# A helical minibinder against a DUF3828 domain-containing protein

The target was a DUF3828 domain-containing protein from Alphaproteobacteria. Its binding site was formed mostly by loops, with a helix along one edge, and mixed exposed aromatic side chains with charged ones.

Target sequence: MRTLRPLLLFALGFMLAACGEAKPEADALRAAAVFYDIVLSARSSGVPDADMRARLRPVISSDLDSLLSQAAEAERRHTERVNNSEPPYLQGDIFSSLFEGATAYEIGTCDGDERRMQCEAMLAHEAEEPVQWTDRLVLVANGGPEDRRWLVDDILYGGDWDFASKGTLKSSLRAVIAEEE

Starting binder, 94 residues: MSYEMSRDDYLYFLLRRVKLSVENISKKSVRRFFRYYVSDVNDVDALERLIKKAEELKESAKDDEENREKKIEILDIILEELRKLLAEAKEKKR

Predicted starting complex, target first:
């Protein structure tokens, strides 16, 4: 025990250094998880409303927040123009390949550098006919190495079935904005 | 979590998916869509509006060099199915 006290202090010090050391990938993974916690809990359809956008704002990039706000205004103008006789341009869960959205998630590998990450978002819809797919979450860093924050910037849809969302979340939002210019 | 979507809202969804991302859509999947998700749509005014939108989308697809043939092919099937639903809806109104 006496000869192990220095080893225990080194091991504890080593473990504290390892536990206190955050890798960019691990921080991005945690940010991705916070994002999907918000999205799955809300289970919204279409462009999120003002309350949902406020919940998302701390965890998304300013670019994505701006596109969501512009798409929301475009949808409002569309609904007004058609006197509410048509549904919104974007229907269903826009944060997943699956229209119904996910009921569960697991964040897989995150790859990138200190400024930009992509994370595998392994999603599932748990129902009588279960569906599983992988989307890719794009994250960008805000701040420097000591106060870096990872913010969701885009989603690359990865579903490959008929009627899966295709392309990216940003491209879908831009298309809606363009429709009501 | 309350999310409600009418049966004819699914038809707008289909048309918008054709406009934005037709590559995932097959003739077979469109016919299944009409059989299982929207076979009971019977609003004549809604069906007439949807046919007009499908015709407009087919006209605009001519300018899509990348997906022109696929969009026209899929929209022809959609129009066929919509016209069947419209005819059925008009019979039920008698």
């Amino acid at each position: 025990m006496r000869t192990l006290r220095p080893l225990l202090l080194f091991a504890l010090g080593f473990m504290l250094a390892a536990c206190g050391e955050a890798k960019p990938e691990a921080d991005a993974l945690r940010a991705a998880a916070v994002f999907y916690d918000i999205v799955l809990s809300a289970r919204s359809s279409g462009v999120p409303d003002a309350d949902m956008r406020a919940r998302l704002r701390p965890v998304i990039s300013s670019d994505l927040d701006s596109l969501l706000s512009q798409a929301a205004e475009a949808e409002r103008r569309h609904t007004e123009r058609v006197n509410n006789s048509e549904p919104p341009y974007l229907q269903g869960d826009i944060f997943s390949s699956l229209f119904e959205g996910a009921t569960a998630y697991e964040i897989g590998t995150c790859d990138g550098d200190e400024r930009r990450m992509q994370c595998e978002a392994m999603l599932a819809h748990e129902a009588e006919e279960p569906v599983q797919w992988t989307d890719r979450l794009v994250l960008v860093a805000n701040g420097g190495p000591e106060d870096r924050r990872w913010l969701v910037d885009d989603i690359l849809y990865g579903g490959d079935w008929d009627f899966a969302s295709k392309g990216t979340l940003k491209s879908s939002l831009r298309a809606v904005i363009a429709e009501e210019e | 979590m309350s999310y409600e979507m009418s049966r004819d809202d699914y038809l707008y969804f289909l048309l918008r998916r054709v406009k934005l991302s037709v590559e995932n859509i097959s003739k077979k999947s469109v016919r299944r869509f009409f059989r299982y998700y929207v076979s009971d749509v019977n609003d004549v005014d809604a069906l007439e509006r949807l046919i007009k939108k499908a015709e407009e989308l087919k006209e605009s697809a001519k300018d899509d060099e990348e997906n022109r043939e696929k969009k026209i092919e899929i929209l022809d099937i959609i129009l066929e199915e919509l016209r069947k639903l419209l005819a059925e809806a008009k019979e039920k109104k008698r």

All structures and binding effects described here are model predictions, and experiments might show something different.

The starting binder laid its first helix across the target's E86–Q91 and D162–K166 loops. Its N-terminal loop reached the target's S45 and F99, its second helix met D162 and F163, and its third met E86. Each design was built on, and compared with, the best one up to that point, called the reference.

## Helix 1 at the target's P87 loop

Design 1 combined D9->A, Y12->H and E23->W, and was predicted to bind far more weakly than the starting binder. In helix 1, D9 had rested on the target's P87 and made a backbone hydrogen bond to Q91, Y12 had covered E86 and P87, and E23 had no lasting contact. The mutant could not be placed reliably on the target. Shrinking both side chains over P87 may have removed important packing, but the mutations could not be judged separately, and all were discarded.

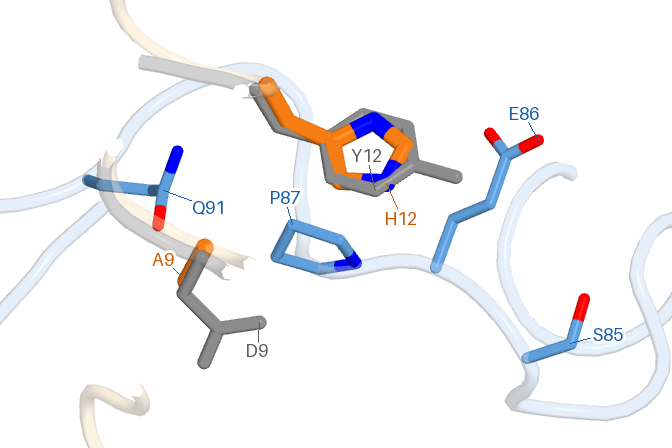
Y12->H and D9->A near the target's S85, E86, P87 and Q91, with old side chains in gray, new ones in orange and target residues in blue. Each close-up shows one of several predicted models, with close polar atoms joined by dashes; the discussion ignores those that don't recur across predictions.

Design 2 carried D9->W alone and came out ahead in the prediction, becoming the reference. Like the aspartate, W9 lay against the target's P87 and hydrogen-bonded to Q91 through the backbone. A broad indole ring probably suited the nonpolar face of proline better than a short carboxylate did. Other contacts shifted too: the binder's R16 traded its salt bridge with E86 for one with E179, E23 paired with the target's K166, and F13 lost touch with F163.

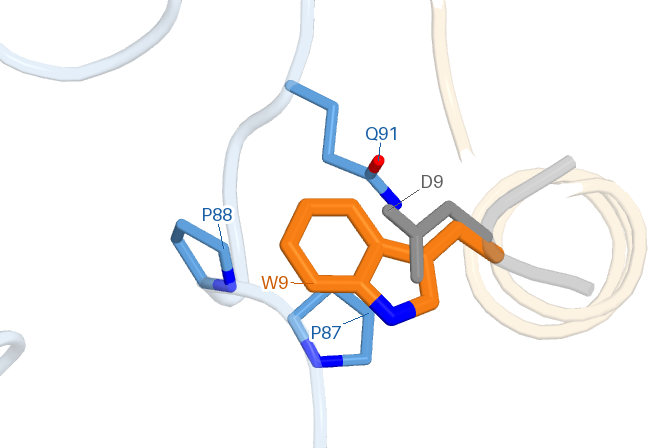
D9->W beside the target's P87, P88 and Q91.

## The N-terminal loop and the start of helix 1

With M5->Y, design 3 was predicted to bind about as tightly as the reference. M5, in the binder's N-terminal loop, had lain against the target's Q91 and F99. The tyrosine found no stable partner, and the binder's Y3 also left the target's S45. These losses had little apparent cost, suggesting that this loop contributed only modestly. The reference kept M5.

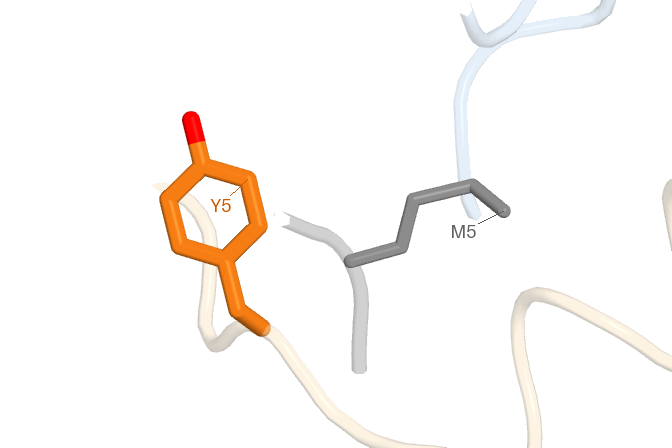
M5->Y, with the old binder laid onto the new pose and no target residue near enough to be drawn.

Design 4 introduced Y3->D, R17->D and E23->Y, and fell far behind in the prediction. Y3 had contacted the target's R43, S44, S45 and F99. In helix 1, R17 had touched F163 and hydrogen-bonded to the backbone of F163 and A164, while E23 had formed the salt bridge with K166. No dependable pose emerged for the mutant. Aspartate is short and cannot donate hydrogen bonds to backbone carbonyls as arginine can, making position 17 a plausible contributor, although all three mutations replaced interface residues. None was retained.

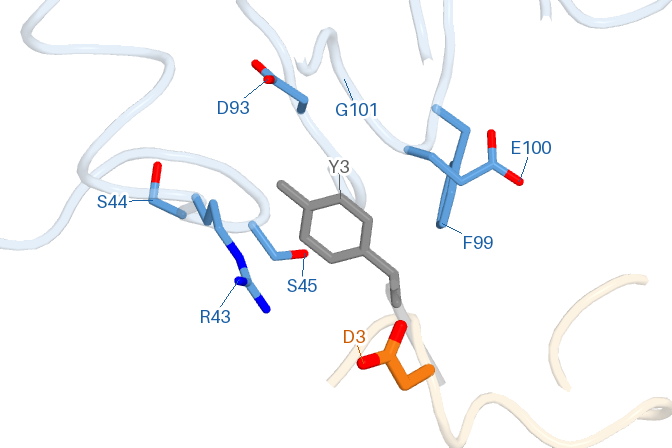
Y3->D near the target's R43, S44, S45 and F99.

D8->W, the only mutation in design 5, led to weaker predicted binding and was not adopted. D8, early in helix 1, had made no persistent contact, and the tryptophan only grazed the target's S85. A large ring left mostly exposed may have offered little in return for the lost charge, but the contacts did not clearly explain the decline.

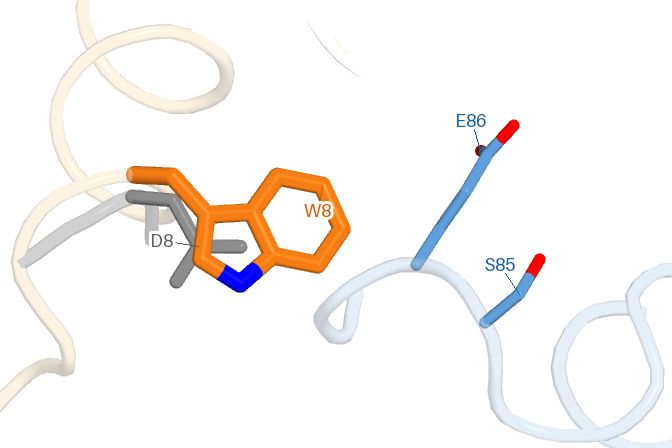
D8->W near the target's S85 and E86.

## Helix 1 toward the target's E179 and K166

Design 6 made the mutation V18->I, which left predicted binding essentially unchanged. Neither side chain at this helix 1 position engaged the target consistently, so the extra methylene group presumably had nothing to add to the interface. V18 stayed.

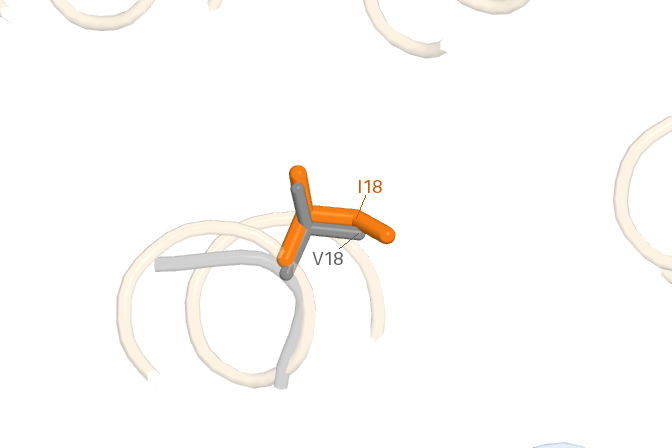
V18->I, with no target residue close enough to be shown.

Design 7, with K19->I, was predicted to bind more weakly. K19 had formed a salt bridge with E179 on the target's helix, whereas the short, uncharged isoleucine made no regular contact. The binder's R16 and R17 also lost hydrogen bonds to the backbone of Y89 and A164, respectively. Although F13 regained F163 and R17 found S165, the result suggested that a long, positive side chain was useful opposite E179. The lysine was kept.

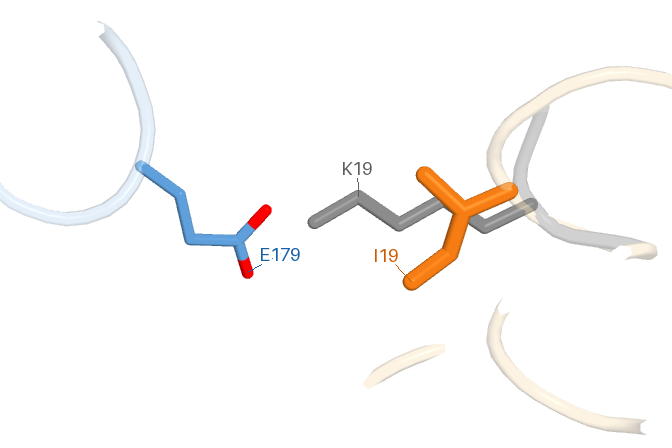
K19->I opposite the target's E179.

In design 8, N24->Y gave tighter predicted binding, and this design became the reference. N24, at the end of helix 1, had touched the target's K166 and hydrogen-bonded to the backbone of D160. The tyrosine gave up that bond but stayed against K166, where an aromatic ring could cover more of the lysine's hydrocarbon chain. The binder's S26 gained hydrogen bonds to D162, R17 switched from A164 to S165, and E23 lost its salt bridge with K166. The benefit may therefore have come from both the ring and the local rearrangement.

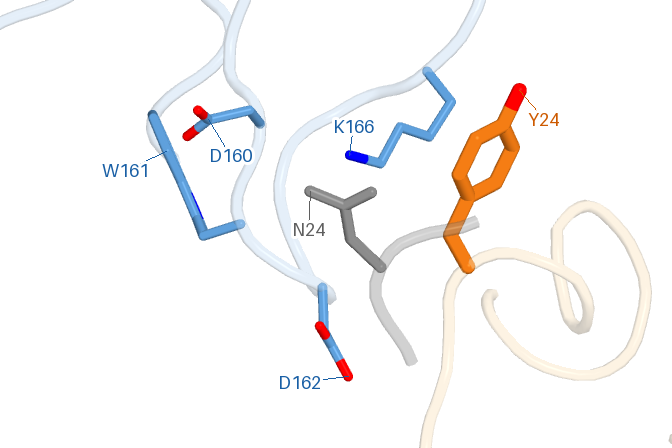
N24->Y beside the target's D160, W161, D162 and K166.

Design 9 brought together M5->Y, D8->W and S21->N, and came out ahead in the prediction. This time Y5 kept the methionine's contacts with the target's Q91 and F99 and added a hydrogen bond to Q91. W8 brushed S85 and P87, and N21 in helix 1 settled against K166, which the shorter serine had hardly reached. The binder's R17 recovered its bond to A164, and R49 in helix 3 bonded to the backbone of S85, while Y3 left S45. Tried singly on an earlier reference, M5->Y had been neutral and D8->W unfavorable. The gain could thus have reflected N21, the combination or the presence of Y24. All three mutations were carried forward.

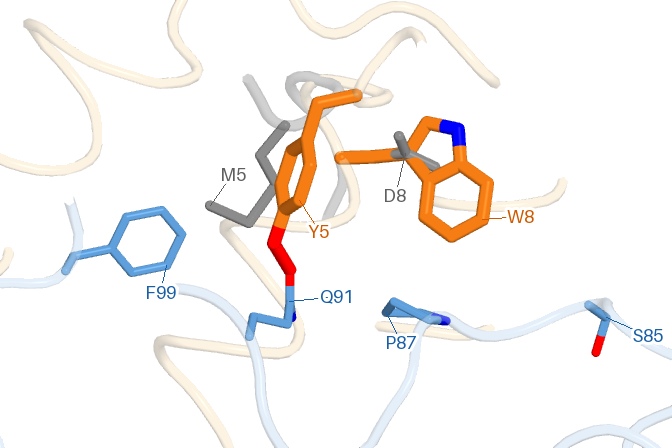
M5->Y and D8->W near the target's S85, P87, Q91 and F99.

## The middle of helix 1 across the target's loops

Design 10 contained R7->S, F13->Y and L20->H, all in helix 1, and finished behind the reference in the prediction. Position 7 stayed clear of the target either way. F13 had packed against the target's F99 and F163, whereas Y13 kept F99 and met F163 through a hydrogen bond to its backbone. H20 bonded to E179, which the leucine had not reached. Elsewhere, the binder's Y5 switched its hydrogen bond from Q91 to S45, and the bonds from R17 to S165 and R49 to S85 disappeared. The new polar contacts evidently did not compensate, but no single mutation could be blamed, and the set was dropped.

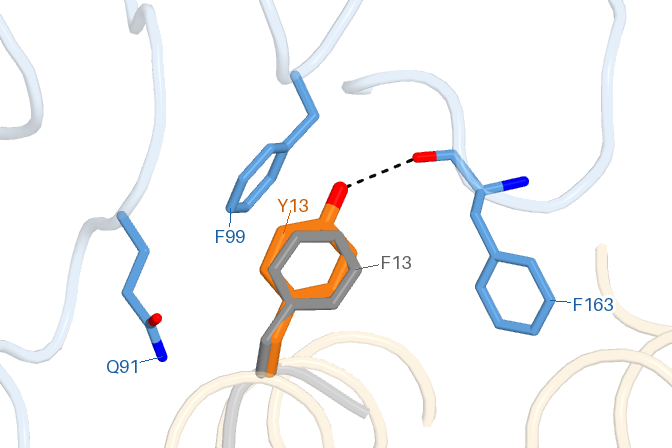
F13->Y among the target's Q91, F99 and F163.

For design 11, with Y12->W, F13->Y and R17->Y, the prediction was roughly level with the reference. W12 covered the target's E86 and P87 as the tyrosine had. Y13 again bonded to the backbone of F163, and contacted Q91 and F99. Y17 replaced the arginine's hydrogen bonds to F163, A164 and S165 with packing against F163 and A164 and a bond to the A164 backbone. The binder's S26 lost D162, and K53 lost its salt bridge with E86. Large aromatics seemed to be tolerated at these positions, though gains and losses may have cancelled. The reference was unchanged.

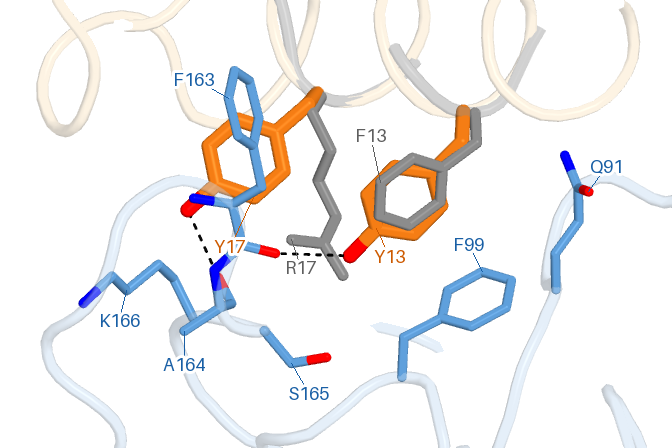
R17->Y and F13->Y near the target's Q91, F99, F163, A164 and S165.

R17->K, S26->A and K53->F made up design 12, whose predicted binding was much weaker. Each original residue had made polar contacts: R17 with the target's F163–S165 stretch, S26 in the loop after helix 1 with D162, and K53 in helix 3 with E86. The mutant had no trustworthy pose and was set aside. Design 11 had lost the S26 bonds and the K53 salt bridge without an overall penalty, so suspicion fell partly on K17, which lacked both arginine's flat, multiply bonding head and tyrosine's ring. That explanation was not tested separately.

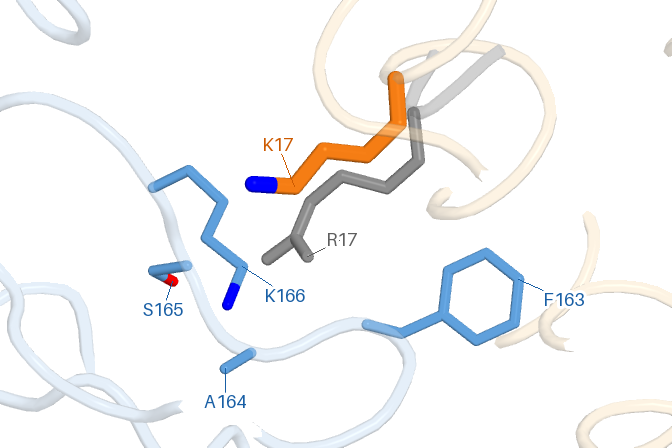
R17->K beside the target's F163, A164, S165 and K166.

Design 13 changed only Y12->N and was predicted to bind far more weakly. The tyrosine had lain over the target's E86 and P87, and with asparagine no convincing complex was obtained. This isolated the importance of position 12. Since tryptophan had been accommodated in design 11, and the smaller histidine had been part of design 1, a large aromatic surface appeared to be needed here. Y12 remained.

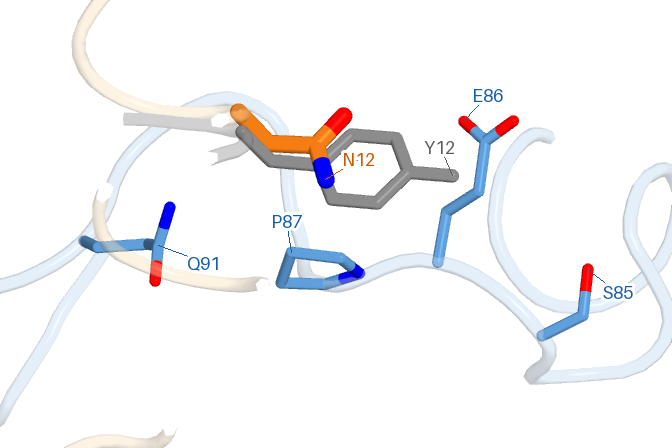
Y12->N near the target's S85, E86, P87 and Q91.

Design 14 combined Y10->L, R16->Y and R17->Y in helix 1 and was predicted to bind more tightly, so it replaced the reference. L10 preserved the tyrosine's contact with the target's F99. R16 had by then been resting only on Y89, while Y16 lay against both Y89 and E179. As in design 11, Y17 covered F163 and A164 and bonded to the A164 backbone, in place of the arginine's wider hydrogen bonding. The binder's Y3 returned to S45, whereas the bonds from Y5 to Q91 and S26 to D162 were lost. Broader aromatic packing plausibly outweighed the missing bonds, but the credit belonged to the set as a whole.

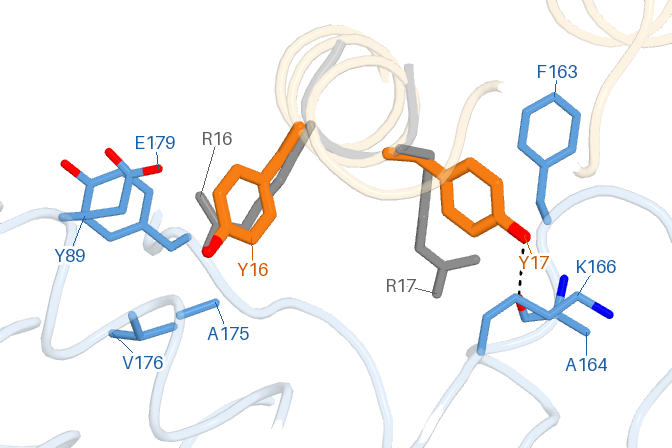
R16->Y and R17->Y near the target's Y89, F163, A164, V176 and E179.

Design 15, carrying Y3->K, F13->M and Y16->R, came out behind in the prediction and was not kept. K3 lost the tyrosine's contact with the target's S45. M13 held on to F99 but not F163. The restored R16 touched Y89 and formed a salt bridge with E179, and the binder's M1 picked up F99. These gains apparently did not make up for removing three aromatic rings, whose individual contributions remained unresolved.

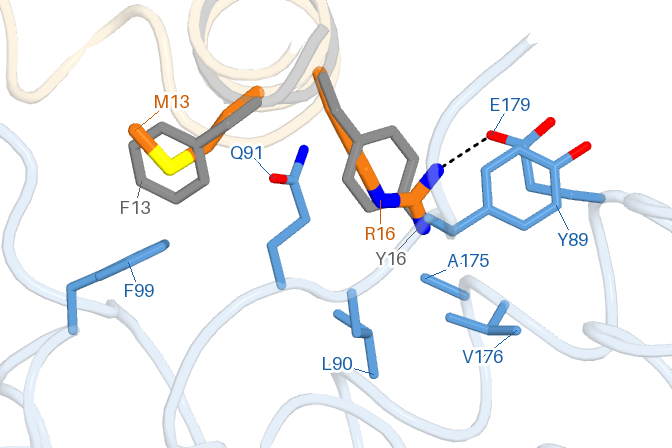
Y16->R and F13->M near the target's Y89, Q91, F99 and E179.

## The interface as a whole

Design 14 was the best overall. It had a confidently modelled interface and was predicted to bind far more tightly than the starting binder. It carried M5->Y, D8->W, D9->W, Y10->L, R16->Y, R17->Y, S21->N and N24->Y.

Final binder: MSYEYSRWWLLYFLLYYVKLNVEYISKKSVRRFFRYYVSDVNDVDALERLIKKAEELKESAKDDEENREKKIEILDIILEELRKLLAEAKEKKR

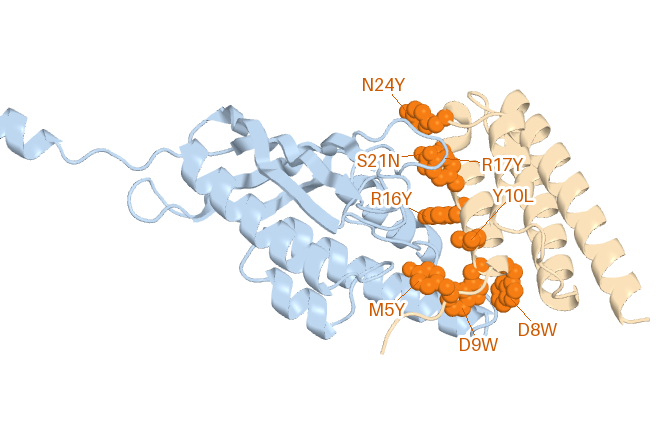
The final complex, with the target in pale blue, the binder in pale orange and side chains that differ from the start as orange spheres.

The predictions favored a first helix that presented broad aromatic side chains to the target's loops. Single mutations gave the clearest support: a large ring at binder position 12 over E86 and P87, tryptophan at 9 against P87, tyrosine at 24 against K166, and lysine at 19 opposite E179. Combined mutations supported, less directly, phenylalanine at 13 between F99 and F163, tyrosine at 16 against Y89 and E179, and tyrosine or arginine at 17 beside F163 and A164. The binder's L14, I25 and F33 also surrounded F163, but were never varied.

The predictions argued against a small polar residue at 12 or a nonpolar replacement for K19. With less certainty, they disfavored aspartate or lysine at 17 and losing the ring at 13. Added bulk away from close contact, as at 8 or 18, brought no predicted gain by itself, and new hydrogen bonds or salt bridges did not reliably make up for lost packing.